Client: The site centres on an exposed leucine, on a helix that mixes greasy and charged side chains. The target is a BD-FAE-like domain-containing protein from Bacilli: MKHSIAGSYHRIAYGEQEDQFGDLRVPEGIGPFPVAIVIHGGFWREKLKLDQMDQFSEALTAQGIATWNIEYRRVGQEGGGWPGTFLDTSQATDFLQTIKESYPIDLNRVVTIGHSAGGHLALWLAGRHRLPQTSILRKNDRPLGLKGAISLAGVCDLKLMYEVHQLRELVSGKNENPTRDLIGGSPSDFQSRYTEGSPIALLPIGIPMTLIHGSLDINVPVGITEEFEKAAKVAGDDITVHLISSSEHFKIVNPETTEWHAVLNETLKLLN

The starting minibinder is: MIEERIEFVKEEALKLVRELKSRGVSNKDMIKIAAEVLKEFRARVKRDFDVSEEELDLMFIRIAADVVFEIRK

Consultant: That is the target's Leu167, which faces the binder's helices 2 and 3. The binder has 73 residues, so any higher number belongs to the target. All structures here are computed, and every effect on binding is a prediction drawn from them.

Client: The first trial combines A65V, F69Y and R72D. Ala65 touches Val164 and Pro221; Phe69 lies against Leu160, Pro221, Gly223, Ile224 and Glu227; Arg72 pairs with Asp157 and Glu163. Should this bind worse than the start, our incumbent?

Consultant: Yes, far worse by prediction. Val65 adds Gly223, but Tyr69 keeps only Glu227. Asp72 pairs with Lys159 while sitting near the like charge of Glu163. Lost ring packing and charge repulsion could both contribute.

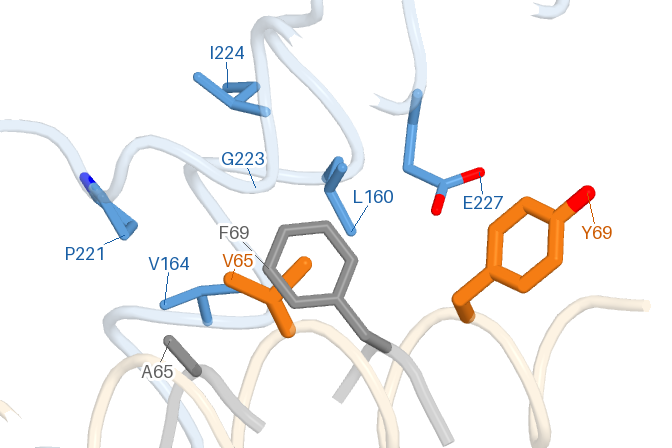
F69Y and A65V near Leu160, Val164, Pro221 and Ile224, with old side chains gray, new ones orange and target residues blue. These views use one predicted model apiece and draw its polar contacts as dashes; the text goes by what most predictions agree on, which may be fewer bonds.

Client: Say we make D57T, where Asp57 forms a salt bridge with the target's Lys174. Gain, loss or no real change?

Consultant: A large predicted loss. Thr57 finds no lasting partner, and Phe69 slips off Ile224. A neutral side chain cannot replace the ion pair, which probably anchors this end of helix 3.

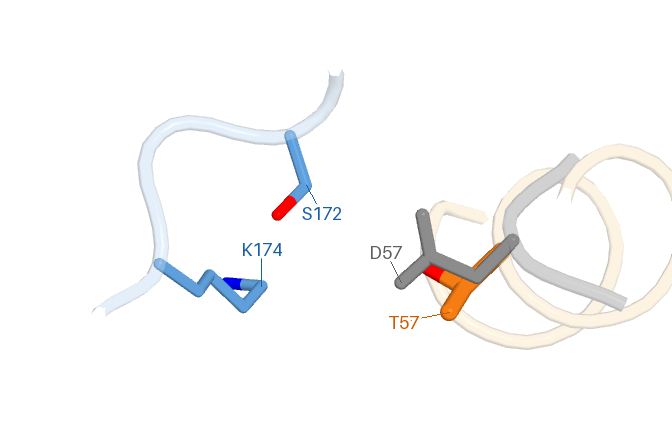
D57T beside the target's Ser172 and Lys174.

Client: Phe60 only grazes Val171. With F60Y, would binding suffer?

Consultant: Yes, it is expected to. Tyr60 settles against Val171 and Ile61 reaches Ile218, so the contacts don't explain the decline.

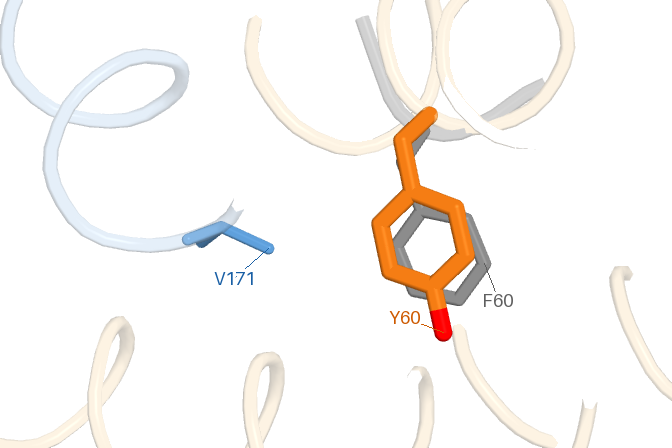
F60Y beside the target's Val171.

Client: Ala35 rests on Leu170, Lys39 brushes Leu170 and Val171, and Ala64 sits on Leu167. Is binding preserved, improved or reduced after A35F, K39F and A64I?

Consultant: Greatly reduced in the prediction, with no reliable placement of the binder. Bulky groups may not fit where alanines lie close to the target, though no single substitution can be blamed.

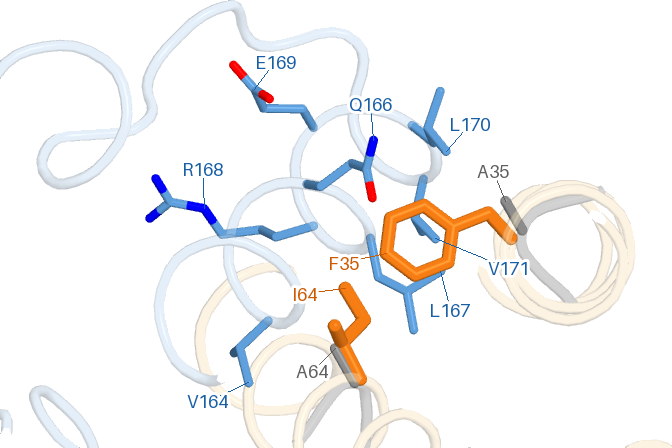
A35F and A64I, laid onto the earlier design's pose, near Leu167, Leu170 and Val171.

Client: Next come I31V, L38I and K39F. Ile31 skims Glu163, Gln166, Leu167 and Leu170, Leu38 presses on Leu167 and Val171, and Lys39 makes its light contact. Should this bind worse than the incumbent?

Consultant: Yes, much worse as modelled, and the docking is again uncertain. K39F is common to both trials, which makes it a suspect without isolating it.

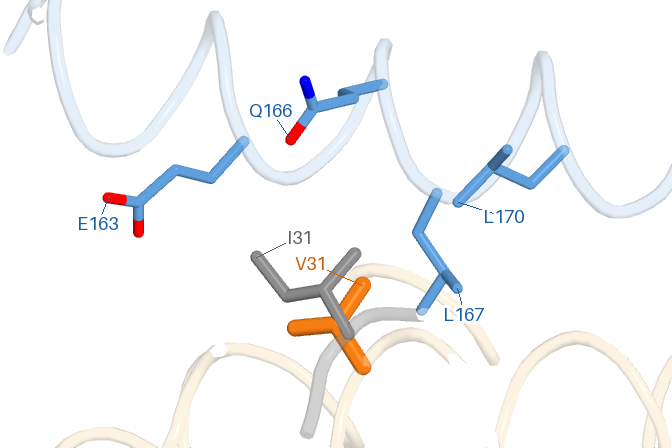
I31V near Glu163, Gln166, Leu167 and Leu170.

Client: Suppose we change the same Ile31 and Leu38 with I31L and L38F, adding R62K where Arg62 grazes the loop from Ser215 to Ile218. Gain, loss or neither?

Consultant: A large computed loss. Leu31 meets Gln166, Leu167 and Leu170, Phe38 keeps the leucine's partners, and Lys62 loses touch. Meanwhile Val68 leaves Leu167 and Phe69 leaves Ile224, so reshaping helix 2 may unseat helix 3.

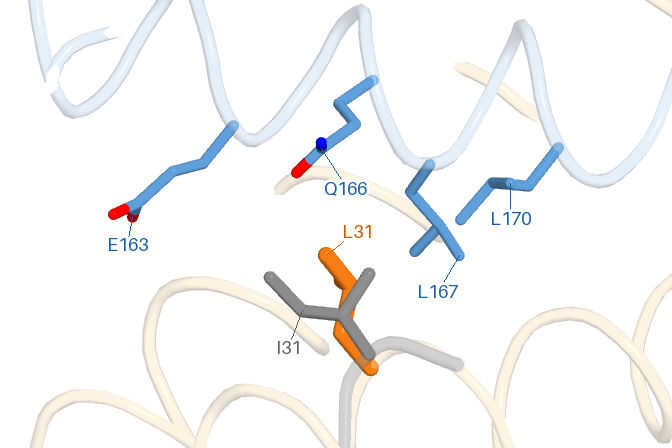
I31L near Glu163, Gln166, Leu167 and Leu170.

Client: Val68 nestles among Glu163, Val164 and Leu167, while Asp57 and Arg72 hold their salt bridges. Would D57T, V68Y and R72K hurt binding?

Consultant: Yes, severely by prediction, and no dependable pose emerges. D57T is costly alone, so this says little about the others, although tyrosine may crowd the valine's niche.

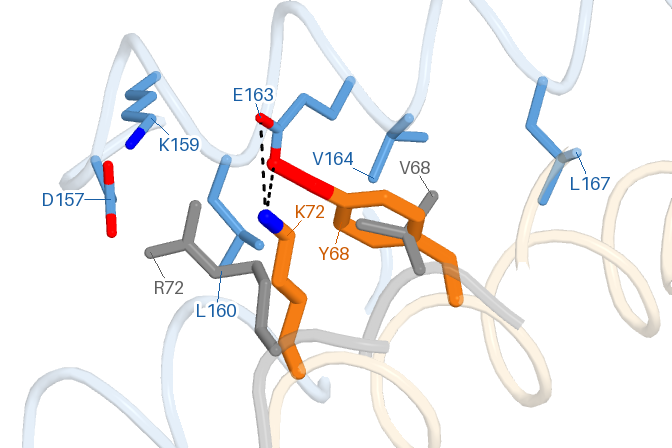
V68Y and R72K near Asp157, Leu160, Glu163, Val164 and Leu167.

Client: Take L38I alone, at the leucine spanning Leu167 and Val171. Is binding preserved, improved or reduced?

Consultant: Preserved, as modelled. Ile38 keeps Val171 and gives up Leu167, which other binder residues still cover. That suggests L38I alone does not account for the earlier decline with I31V and K39F.

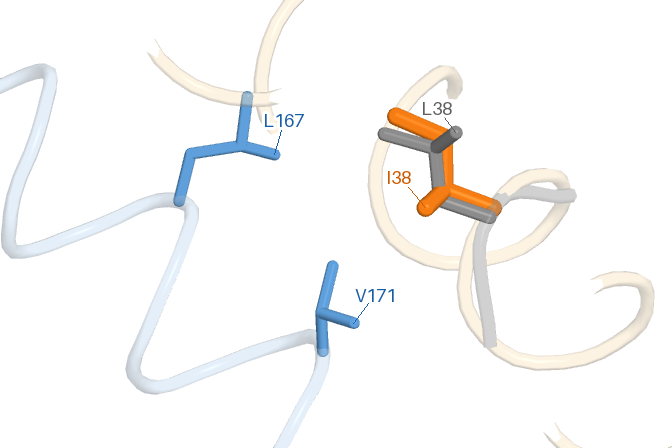
L38I beside Leu167 and Val171.

Client: Now L38I joins K39S and R72V, replacing the lysine near Leu170 and the arginine paired with Asp157 and Glu163. Should it bind worse than the incumbent?

Consultant: Yes, the prediction is far worse. The binder shifts: Val72 lands on Leu160, Glu163, Val164 and Leu167, while Ile38 and Ser39 lose contact and Asp57 parts from Lys174. The arginine's salt bridges may help keep the helices in register.

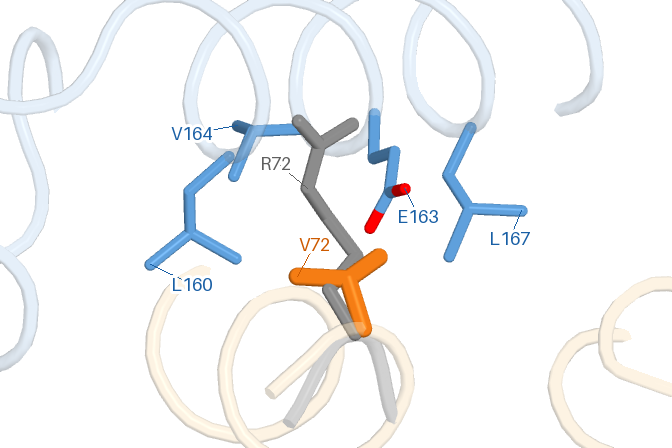
R72V near Leu160, Glu163, Val164 and Leu167, with the old binder laid onto the new pose.

Client: Lys28 on helix 2 has no consistent target contact. Say we make K28Q. Gain, loss or no real change?

Consultant: A predicted gain, making this the incumbent. Gln28 hydrogen-bonds to the target's Gln166, and Ile31 settles onto Leu167, though Ala65 leaves Val164. An amide can both donate and accept hydrogen bonds, which probably suits a glutamine partner.

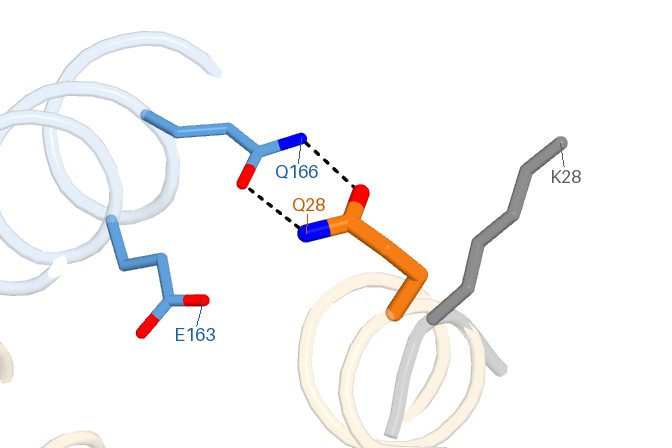
K28Q near Glu163 and Gln166.

Client: In this incumbent, Lys39 lies against Leu170 and Val171. Would binding suffer with K39R?

Consultant: No, it should hold steady in the model. Arg39 keeps both contacts and hydrogen-bonds to the Leu170 backbone, perhaps earning little because water competes for exposed bonds. The incumbent keeps its lysine.

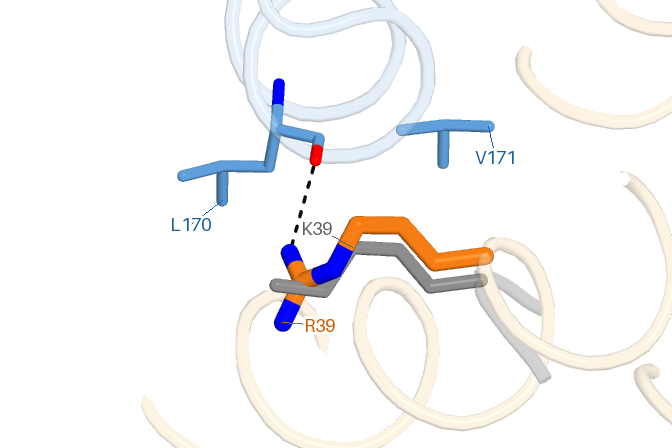
K39R beside Leu170 and Val171.

Client: Ala35 touches Leu170, Val67 touches Leu167, and Phe69 covers Leu160, Pro221, Gly223 and Ile224. After A35S, V67L and F69I, is binding preserved, improved or reduced?

Consultant: Sharply reduced, by prediction. Ser35 and Leu67 keep their partners, but Ile69 reaches only Gly223 and Glu227. Lys39 also leaves Leu170, and Arg62 loses a hydrogen bond to the Leu216 backbone. A branched chain plausibly covers this patch less well than a flat ring, though the substitutions aren't separated.

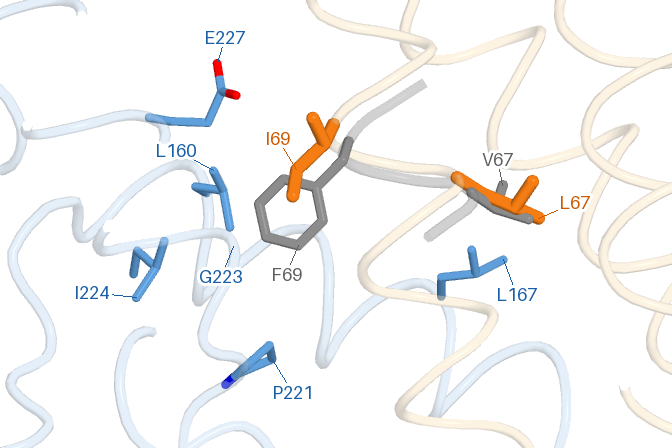
F69I and V67L near Leu160, Leu167, Pro221, Gly223 and Ile224.

Client: Consider A34G, A35G and R72I. Ala34 brushes Leu167, Ala35 rests on Leu170, and Arg72 bridges Asp157 and Glu163. Should this bind worse than the incumbent?

Consultant: Yes, far worse as computed. The glycines only skim the target, and Lys39 loses its packing. Ile72 touches Leu160 and Glu227 but cannot form salt bridges. Adjacent glycines may also loosen helix 2.

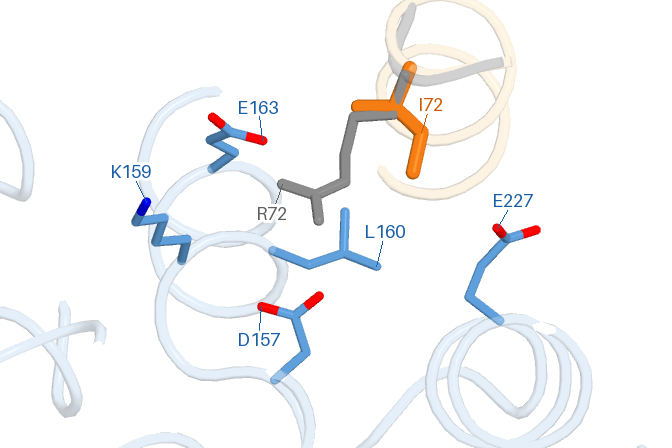
R72I near Asp157, Leu160, Glu163 and Glu227.

Client: Say we combine E36P, K39R and I61D. Glu36 has no regular partner, Lys39 lies on Leu170 and Val171, and Ile61 leans on Arg168. Gain, loss or neither?

Consultant: A predicted gain, and all three pass into the new incumbent. Asp61 still rests against Arg168, adding a salt bridge and a backbone hydrogen bond. Arg39 bonds to the Leu170 backbone, while Pro36 makes no lasting contact. Phe60 gains Val171 and Arg62 gains Ile218. Since K39R alone changes little, the new ion pair is a likely contributor, but it isn't separated from the proline.

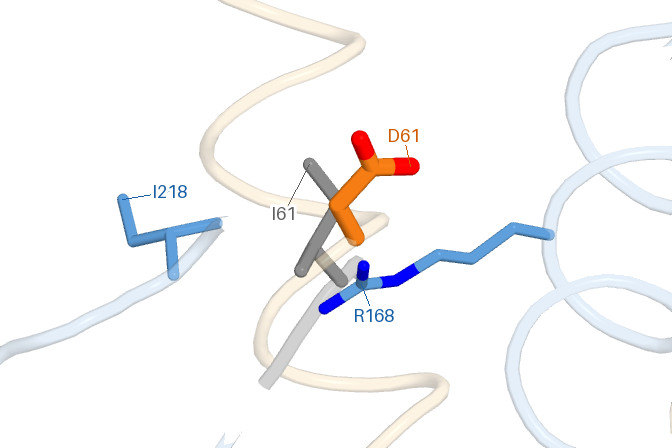
I61D near Arg168 and Ile218.

Client: The binder's Arg42 now lies against Val171. Would R42D make binding suffer?

Consultant: Yes, according to the model. Asp42 loses contact with the target, and Phe60 comes off Val171 too. Aspartate is probably too short and polar to stand in for the arginine's long stem.

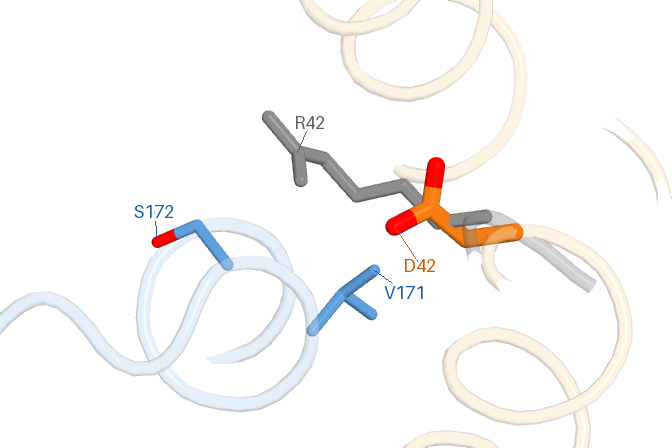
R42D near Val171 and Ser172.

Client: Leu38 spans Leu167 and Val171, Asp61 pairs with Arg168, and Phe69 covers its patch around Pro221. Is binding preserved, improved or reduced with L38M, D61I and F69Y?

Consultant: Reduced, by prediction. Met38 keeps both partners, but Ile61 merely leans on Arg168. Tyr69 hydrogen-bonds to the backbone of Gly223 and Ile224 while giving up packing on Pro221 and Ile224, and Val68 leaves Leu167. The result fits a useful salt bridge at position 61 without proving it.

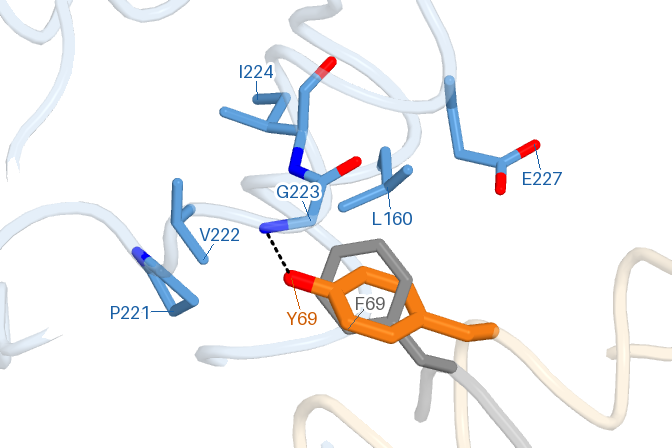
F69Y near Leu160, Pro221, Gly223 and Ile224.

Client: What about R42M, at the arginine resting on Val171? Should it bind worse than the incumbent?

Consultant: Yes, it is predicted to. Met42 makes no lasting contact, although Arg39 picks up Val171. With both aspartate and methionine falling short, arginine's reach or charge seems to matter more than greasiness.

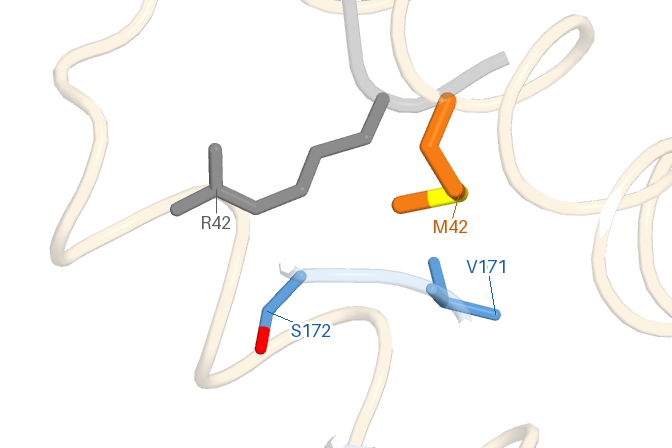
R42M near Val171 and Ser172.

Client: Which design is best overall?

Consultant: The one carrying K28Q, E36P, K39R and I61D, predicted to bind far better than the start, with a confidently modelled interface. Its sequence is: MIEERIEFVKEEALKLVRELKSRGVSNQDMIKIAAPVLREFRARVKRDFDVSEEELDLMFDRIAADVVFEIRK

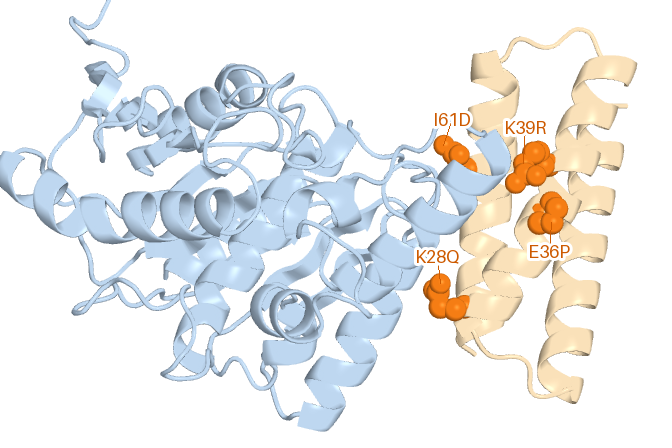
The whole final complex, with the target pale blue, the binder pale orange and side chains that differ from the start as orange spheres.

Client: So what does this target want from a binder?

Consultant: The predictions favor a snug nonpolar centre ringed by matched polar partners. The binder's Ile31, Ala35, Leu38, Ala64, Val67 and Val68 cover the stretch from the target's Val164 to Val171, with isoleucine tolerated at 38. Phe60 and Arg42 flank Val171, and Phe69 lies over Leu160, Pro221, Gly223 and Ile224.

Around them, the models favor aspartate at 57 for Lys174, aspartate at 61 for Arg168, arginine at 72 for Asp157 and Glu163, and glutamine at 28 for Gln166. Lysine or arginine serves at 39. Single substitutions support the choices at 28, 42, 57 and 60, whereas those at 61, 69 and 72 rest on combinations.

They argue against threonine at 57, tyrosine at 60, and aspartate or methionine at 42. Less certainly, avoid replacing Phe69 or Arg72, adding bulk at 35, 39, 64 or 68, and putting glycines in helix 2. An extra contact does not by itself improve predicted binding.